User: The target is a bacterial GST N-terminal domain-containing protein.

Target sequence: MYTLHTQVGTRATAAELVLHEGDLSYELRHLDITSDEHRSAEFLAVNPRGTVPALVTDGRTVACETIAIMMYLCDRHRLEHLAPAPEDESRGVMIDWITYHATEVQEPIKRYFYAHRHGGTEQVIQDVRDRARLLFNERWQLVENHLRDGGPFHLGDRFSIVDLYLLVTGSFSTPVEDQEYPAIKRCIDLTASRPKVADIYAKHLEGLRNIVEMGVPR

Starting minibinder: SADESPTELLFRQFQALSAELGRLLRELKANEENGDTADNEEIKAQIRETIRKLDRLGAALDGRVQ

Predicted complex (target, then binder):
């Protein structure tokens, strides 16, 4: 049995989706990041980075990076409907794209939303934000081209954890987009419509609303 | 609006807070250039609060509040 430390509406949803799509035995340990619960001594003993997600089994932290959790679960439990086996010829494509999403895509998104931490003046903050948005859209265009040319999913007709990761990124990347991305939208819509995904994704979106509303009182 | 998606709400709130931060930073700079600094501690307090709100919007992306 796994315990997933999470806050609904965050990137941690991608790890929850693998647990559920894989029919694995798990429970959720909810944290309220907006009240600093992630900085408590109790949680820092689980994950010294102070972040969600964190995956625990048998009282031991297994992994804390979202894509590490996703790949670990797929390999540990042979979830080949979610990830090619290590010997599969499409395995490298899966690793390449999920890593691209977790690094090259995620970094400019974070820089865009946290631009205020990178400058002490309006002009510097705006410059950081503008550059982050430009970089995100250059990298997002590569995802769009790939899905347009070889989709609907990252592995063609084969659904995978890359598409689950994209779904969650897409829930908060729209403000950073500077154009329409129809192939990305198609992939997201197909992924969101999966029976094992639909309810968790709806919960994720309501969780995102709750985070936004708690961070900015009405 | 009543039909606003969570992602649309995120974008609207982010834009509003970013604009408020920009306004406060411009006001602080203008006051310092003019030598009229009587209100600057209040403006700095508002800047800190606006930054706190922006940080909480980032929590979904980062899995933490910075």
């Amino acid at each position: 049995m796994y315990t997933l430390h999470t806050q609904v509406g965050t990137r941690a949803t991608a790890a929850e989706l693998v647990l559920h799509e894989g029919d694995l035995s798990y429970e959720l340990r909810h944290l309220d990041i907006t009240s600093d619960e992630h900085r408590s001594a109790e949680f820092l003993a689980v994950n010294p980075r102070g972040t969600v997600p964190a995956l625990v089994t048998d009282g031991r932290t297994v992994a804390c990076e979202t894509i590490a959790i996703m790949m670990y679960l797929c390999d540990r439990h042979r979830l080949e409907h979610l990830a090619p086996a290590p010997e599969d010829e499409s395995r490298g494509v899966m690793i390449d794209w999920i890593t691209y999403h977790a690094t090259e895509v995620q970094e400019p998104i974070k820089r865009y939303f946290y631009a205020h931490r990178h400058g002490g003046t309006e002009q510097v903050i705006q410059d950081v934000r503008d550059r982050a948005r430009l970089l995100f859209n250059e990298r997002w265009q590569l995802v769009e081209n790939h899905l347009r040319d070889g989709g609907p999913f990252h592995l063609g007709d084969r659904f995978s954890i890359v598409d689950l990761y994209l779904l969650v990124t897409g829930s908060f990347s729209t403000p950073v987009e500077d154009q329409e991305y129809p192939a990305i939208k198609r992939c997201i819509d197909l992924t969101a419509s999966r029976p094992k995904v639909a309810d968790i994704y709806a919960k994720h979106l309501e969780g995102l609303r709750n985070i936004v509303e708690m961070g900015v009182p009405r | 609006s009543a039909d606003e998606s969570p992602t649309e709400l995120l974008f609207r709130q982010f834009q509003a807070l970013s604009a408020e931060l920009g306004r406060l930073l411009r006001e602080l700079k203008a006051n310092e250039e003019n030598g009229d600094t009587a209100d600057n501690e209040e403006i700095k307090a508002q800047i800190r609060e606006t930054i706190r709100k922006l940080d909480r919007l980032g929590a979904a992306l980062d899995g933490r509040v910075q």

All structures and changes in binding here are computed, not measured. How does a candidate with binder mutations E4V, L17M and L25I fare?

Reply: It is strongly disfavored by the calculation. Binder E4, L17 and L25 originally touch target R209, V216 and T121/E122, respectively. The candidate cannot be placed reliably, so no contacts explain the loss.

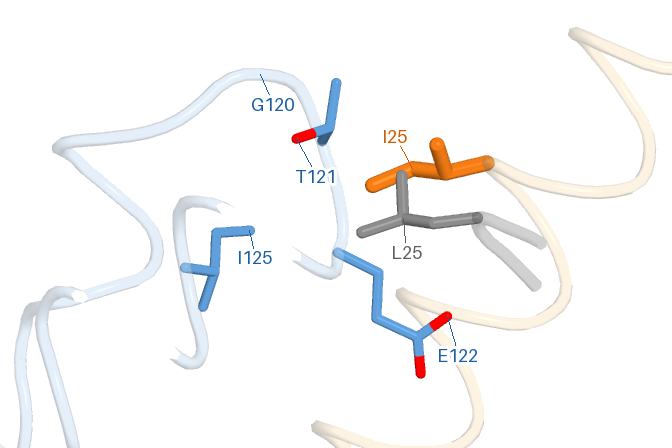
L25I with target G120, T121, E122 and I125; the old side chain is gray, the new one orange and the target's residues blue. In every panel, a dashed line is a polar contact in that particular model; the text counts only contacts that most of the models share.

User: What about S5N, L9E and L10R?

Reply: These are expected to hurt greatly, and the binding geometry becomes uncertain. Binder L9 and L10 originally cover target V212, with L10 also meeting target F113, so charges probably suit this nonpolar patch poorly.

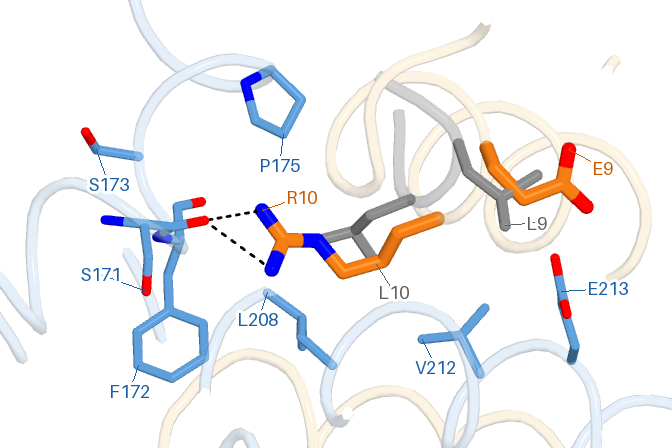
L10R and L9E with target F172, L208, V212 and E213.

User: And K53N, L57V and G63I?

Reply: This is a far poorer predicted binder. Binder N53 only grazes target G215 and P217, and binder V57 loses target V212. Binder I63 reaches target I33 and H38 but gives up glycine's backbone hydrogen bond to target V52. Any of these losses could matter.

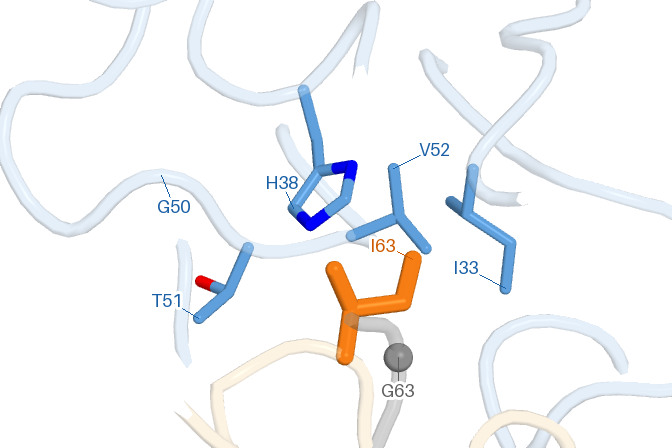
G63I with target I33, H38 and V52.

User: What does I51K do alone?

Reply: It is expected to help and gives the best design so far. Both side chains, on the binder's second helix, rest against target H116, so the contacts leave the gain unexplained.

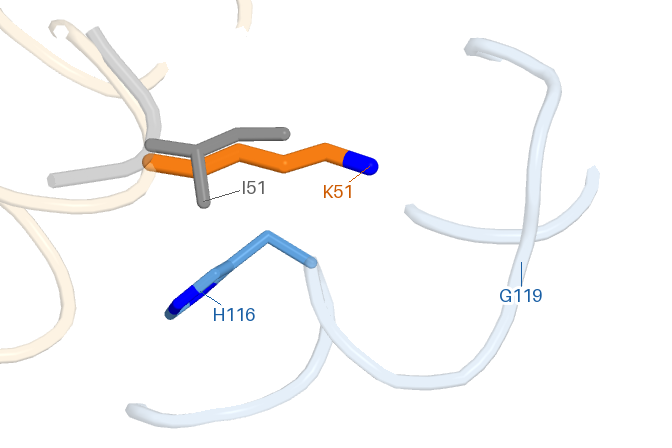
I51K with target H116 and G119.

User: Building on that, how about L21Q, G58A and L61Q?

Reply: The calculation disfavors them. Binder Q61 adds a hydrogen bond to target Q106 but loses target F113, perhaps a poor trade at a largely nonpolar site. Binder A58 touches target F113 and Y114, replacing a backbone bond to the latter. Binder position 21 stays peripheral.

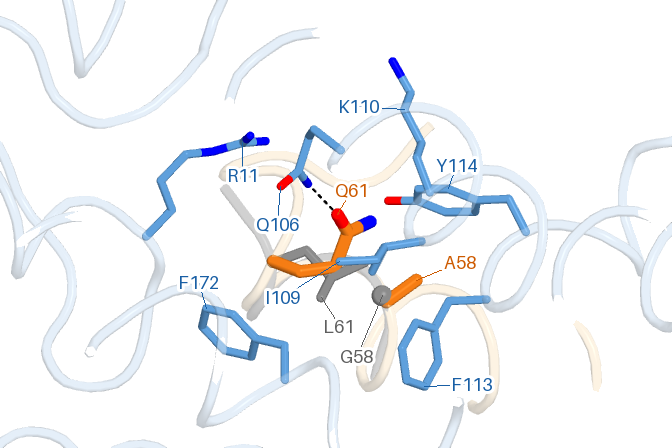
L61Q and G58A with target Q106, F113, Y114 and F172.

User: What about G63Y by itself?

Reply: It is expected to hurt. Binder Y63 makes no lasting contact, and the tail loses backbone bonds to target V52 and R39. Since isoleucine also loses the former bond, glycine's small size or flexibility probably lets this loop fit.

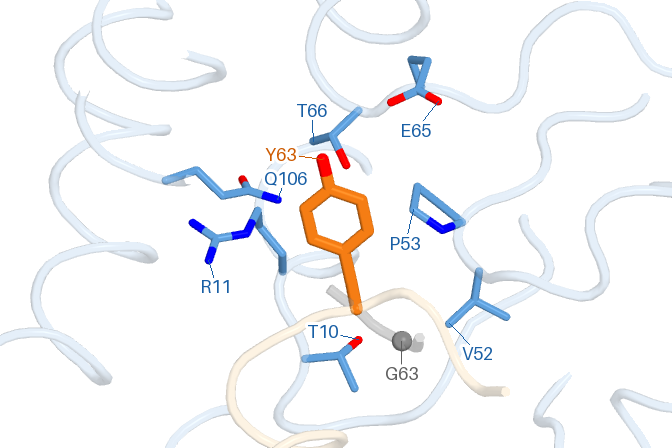
G63Y with target R11, V52 and Q106.

User: How do Q13Y, G22K and R64Y fare?

Reply: They make a much poorer predicted binder. Binder Y13 keeps its neighbors and K22 gains a hydrogen bond to target Q126. Binder Y64, however, scarcely reaches target T51 and loses a backbone bond to target Y114, a possible cause.

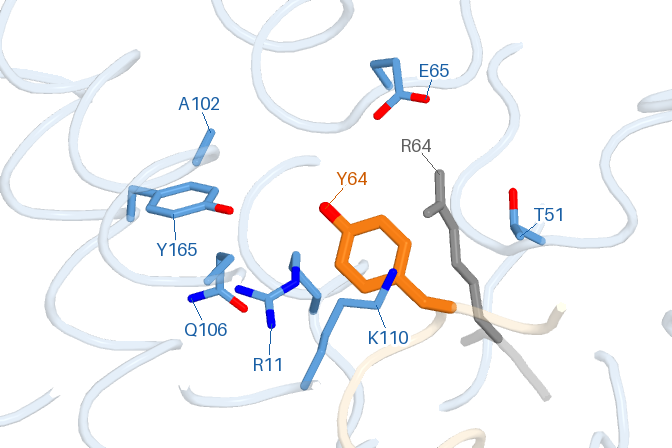
R64Y with target T51, Q106 and K110.

User: And F11L?

Reply: Predicted binding is essentially unchanged, so it is not kept. Either side chain on the binder's first helix lies against target P175, suggesting that the aromatic ring is dispensable.

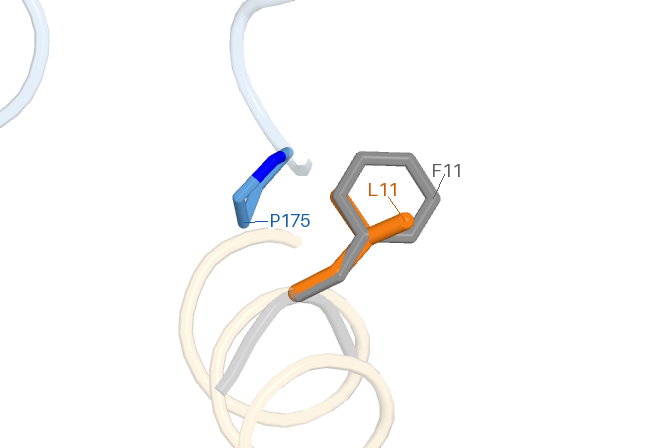
F11L with target P175.

User: What happens with F11S, L61P and Q66R?

Reply: The calculation favors this candidate, and all three mutations carry forward. Binder P61 keeps leucine's nonpolar contacts with target I109, F113 and F172, while binder S11 lets go of target P175. Binder R66 gains a backbone bond to target R39, despite sitting near the like-charged target R117. Binder D62 adds hydrogen bonds to target R11 and Y114. The tail may be better seated, but no single mutation can take the credit.

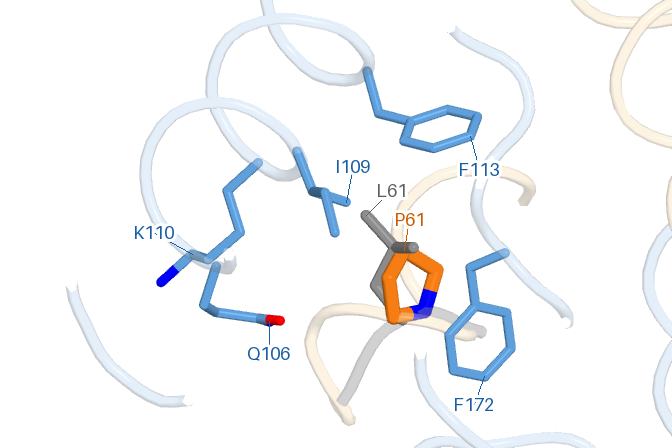
L61P with target I109, F113 and F172.

User: What about F14L, S18E and G22K?

Reply: The calculation is about neutral, and they are left out. Binder L14 trades target R129 for P175, binder E18 forms a salt bridge with target R129, and binder K22 bonds to target Q126. These polar gains may merely replace interactions with water.

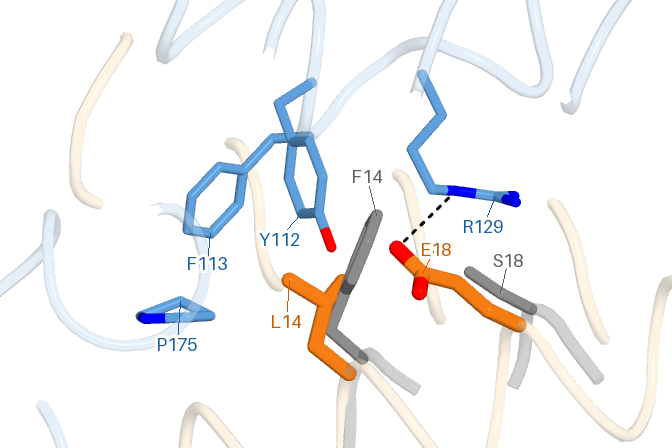
F14L and S18E with target Y112, F113, R129 and P175.

User: And E4Q, S5D and L57M?

Reply: They are expected to hurt badly. The binder shifts, its positions 4 and 5 leave target R209, and its M57 only brushes target I211 and V212. Valine also loses packing here, hinting that leucine's shape matters, though neither mutation is isolated.

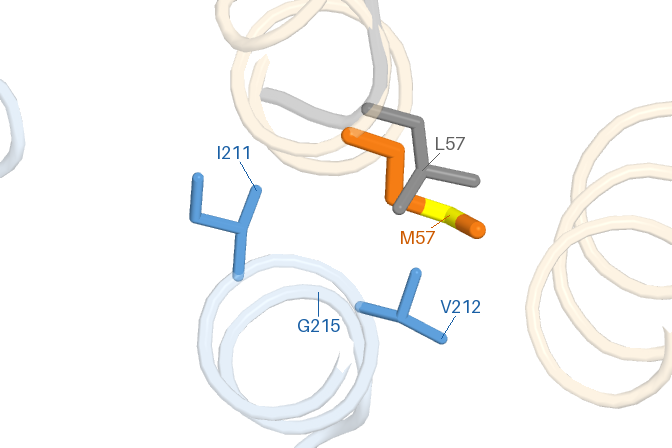
L57M with target I211, V212 and G215.

User: How about Q13V, K53A and P61V?

Reply: Little difference in binding is expected, so the best design so far stands. All three positions retain their packing partners, with binder V61 against target I109, F113 and F172. That site apparently accepts several nonpolar shapes.

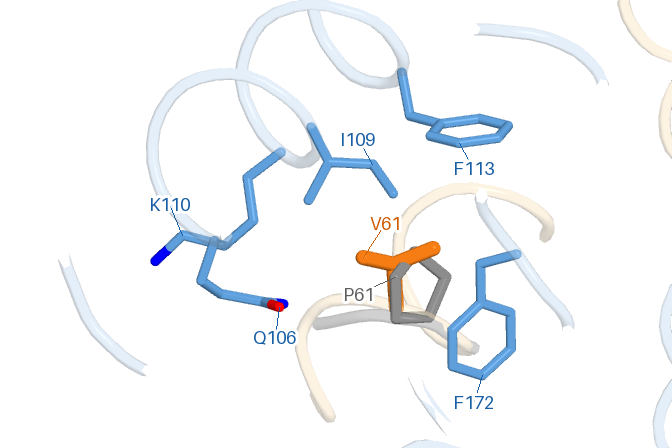
P61V with target I109, F113 and F172.

User: What do R26Q, R56H and R64Q do?

Reply: They yield a poorer predicted binder. Binder H56 and Q64 gain hydrogen bonds to target G215 and Y114, respectively, but binder Q26 reduces a salt bridge with target E122 to a hydrogen bond. That change and lost backbone bonds to target R11 and R39 may outweigh the gains.

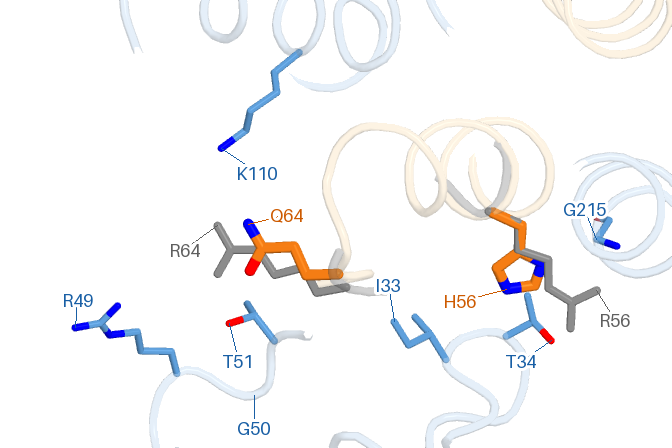
R64Q and R56H with target T34, T51 and G215.

User: And Q15K, G22D and A60I?

Reply: This set is favored by the calculation and joins the best design so far. Binder I60 keeps alanine's contacts with target R11 and F172 while extending to target L208 and I211, plausibly filling nonpolar space. Binder D22 forms a salt bridge with target R129, although close to the like-charged target E122. Binder K15 has no stable contact. Their contributions cannot be separated.

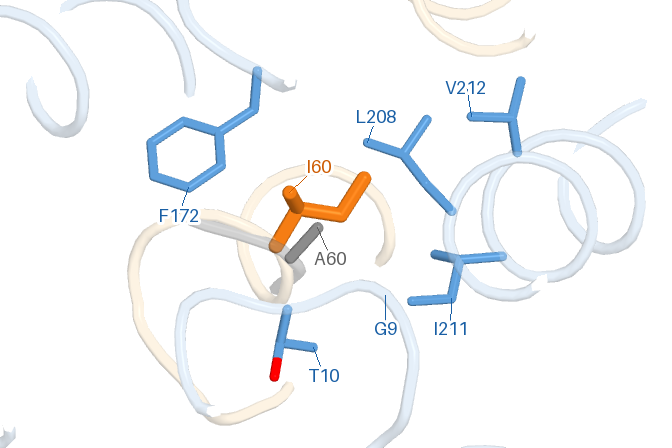
A60I with target F172, L208 and I211.

User: What about E4D, L25F and K51M?

Reply: These are expected to hurt. Binder D4 still bonds to target R209, binder M51 still meets target H116, and binder F25 adds target G120 and I125. The contacts offer no clear explanation, though removing the previously favored lysine may contribute.

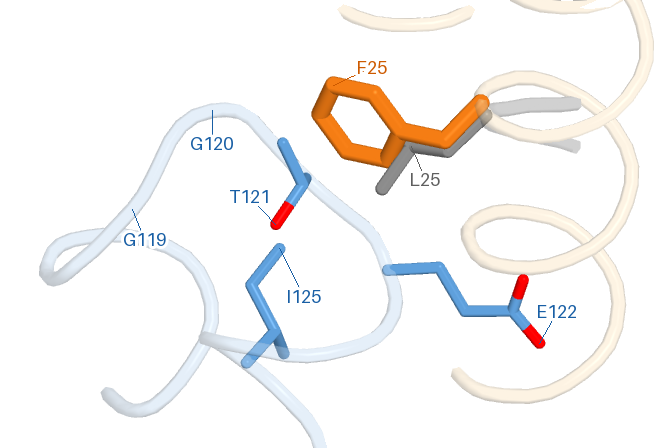
L25F with target G120, E122 and I125.

User: How do E4A, L54Q and D55E fare?

Reply: The calculation disfavors them. Binder A4 and E55 preserve the existing polar contacts, and Q54 still touches target H116, perhaps less suitably than nonpolar leucine. The binder's tail also exchanges backbone bonds to target H38 and R39 for bonds to target R49 and G50, so the cause is uncertain.

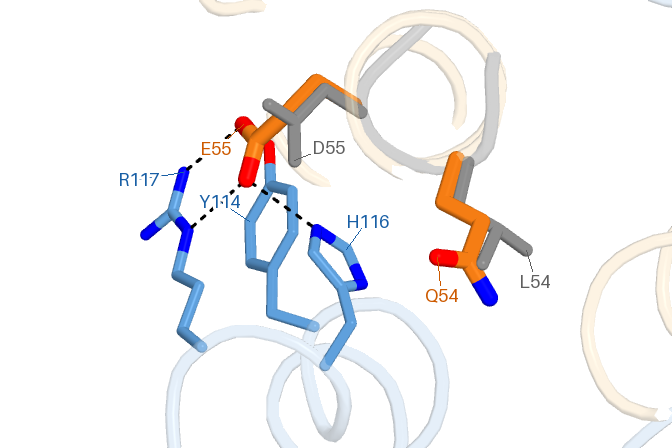
D55E and L54Q with target Y114, H116 and R117.

User: Which design is best overall, and what does this target want?

Reply: The best carries F11S, Q15K, G22D, I51K, A60I, L61P and Q66R. It is a far better predicted binder than the start, with a confidently modelled interface.

Final sequence: SADESPTELLSRQFKALSAELDRLLRELKANEENGDTADNEEIKAQIRETKRKLDRLGAIPDGRVR

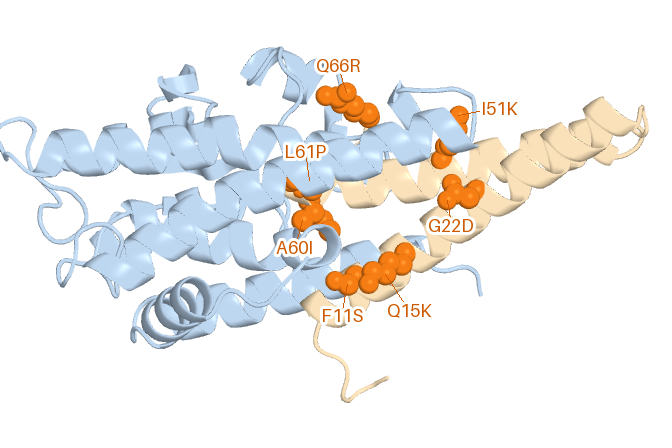
The final complex, with the target pale blue, the binder pale orange and side chains that differ from the start as orange spheres.

The predictions favor nonpolar side chains at binder positions 9, 10, 14, 57, 60 and 61, covering the surface around target I109, F113, F172, L208, I211 and V212. Leucine appears to suit binder positions 9, 10 and 57, isoleucine 60, and proline or valine 61, though this evidence comes from combined mutations.

Around that core, they favor lysine at binder position 51 and designs with salt bridges from binder D22, R26, D55 and D62 to target R129, E122, R117 and K110, respectively. In the binder's tail they favor G63, whose backbone bonds to target V52.

They argue against bulk at binder position 63, charged or polar replacements in the core, and changes that loosen the tail's backbone bonds. Added contacts alone do not ensure better predicted binding.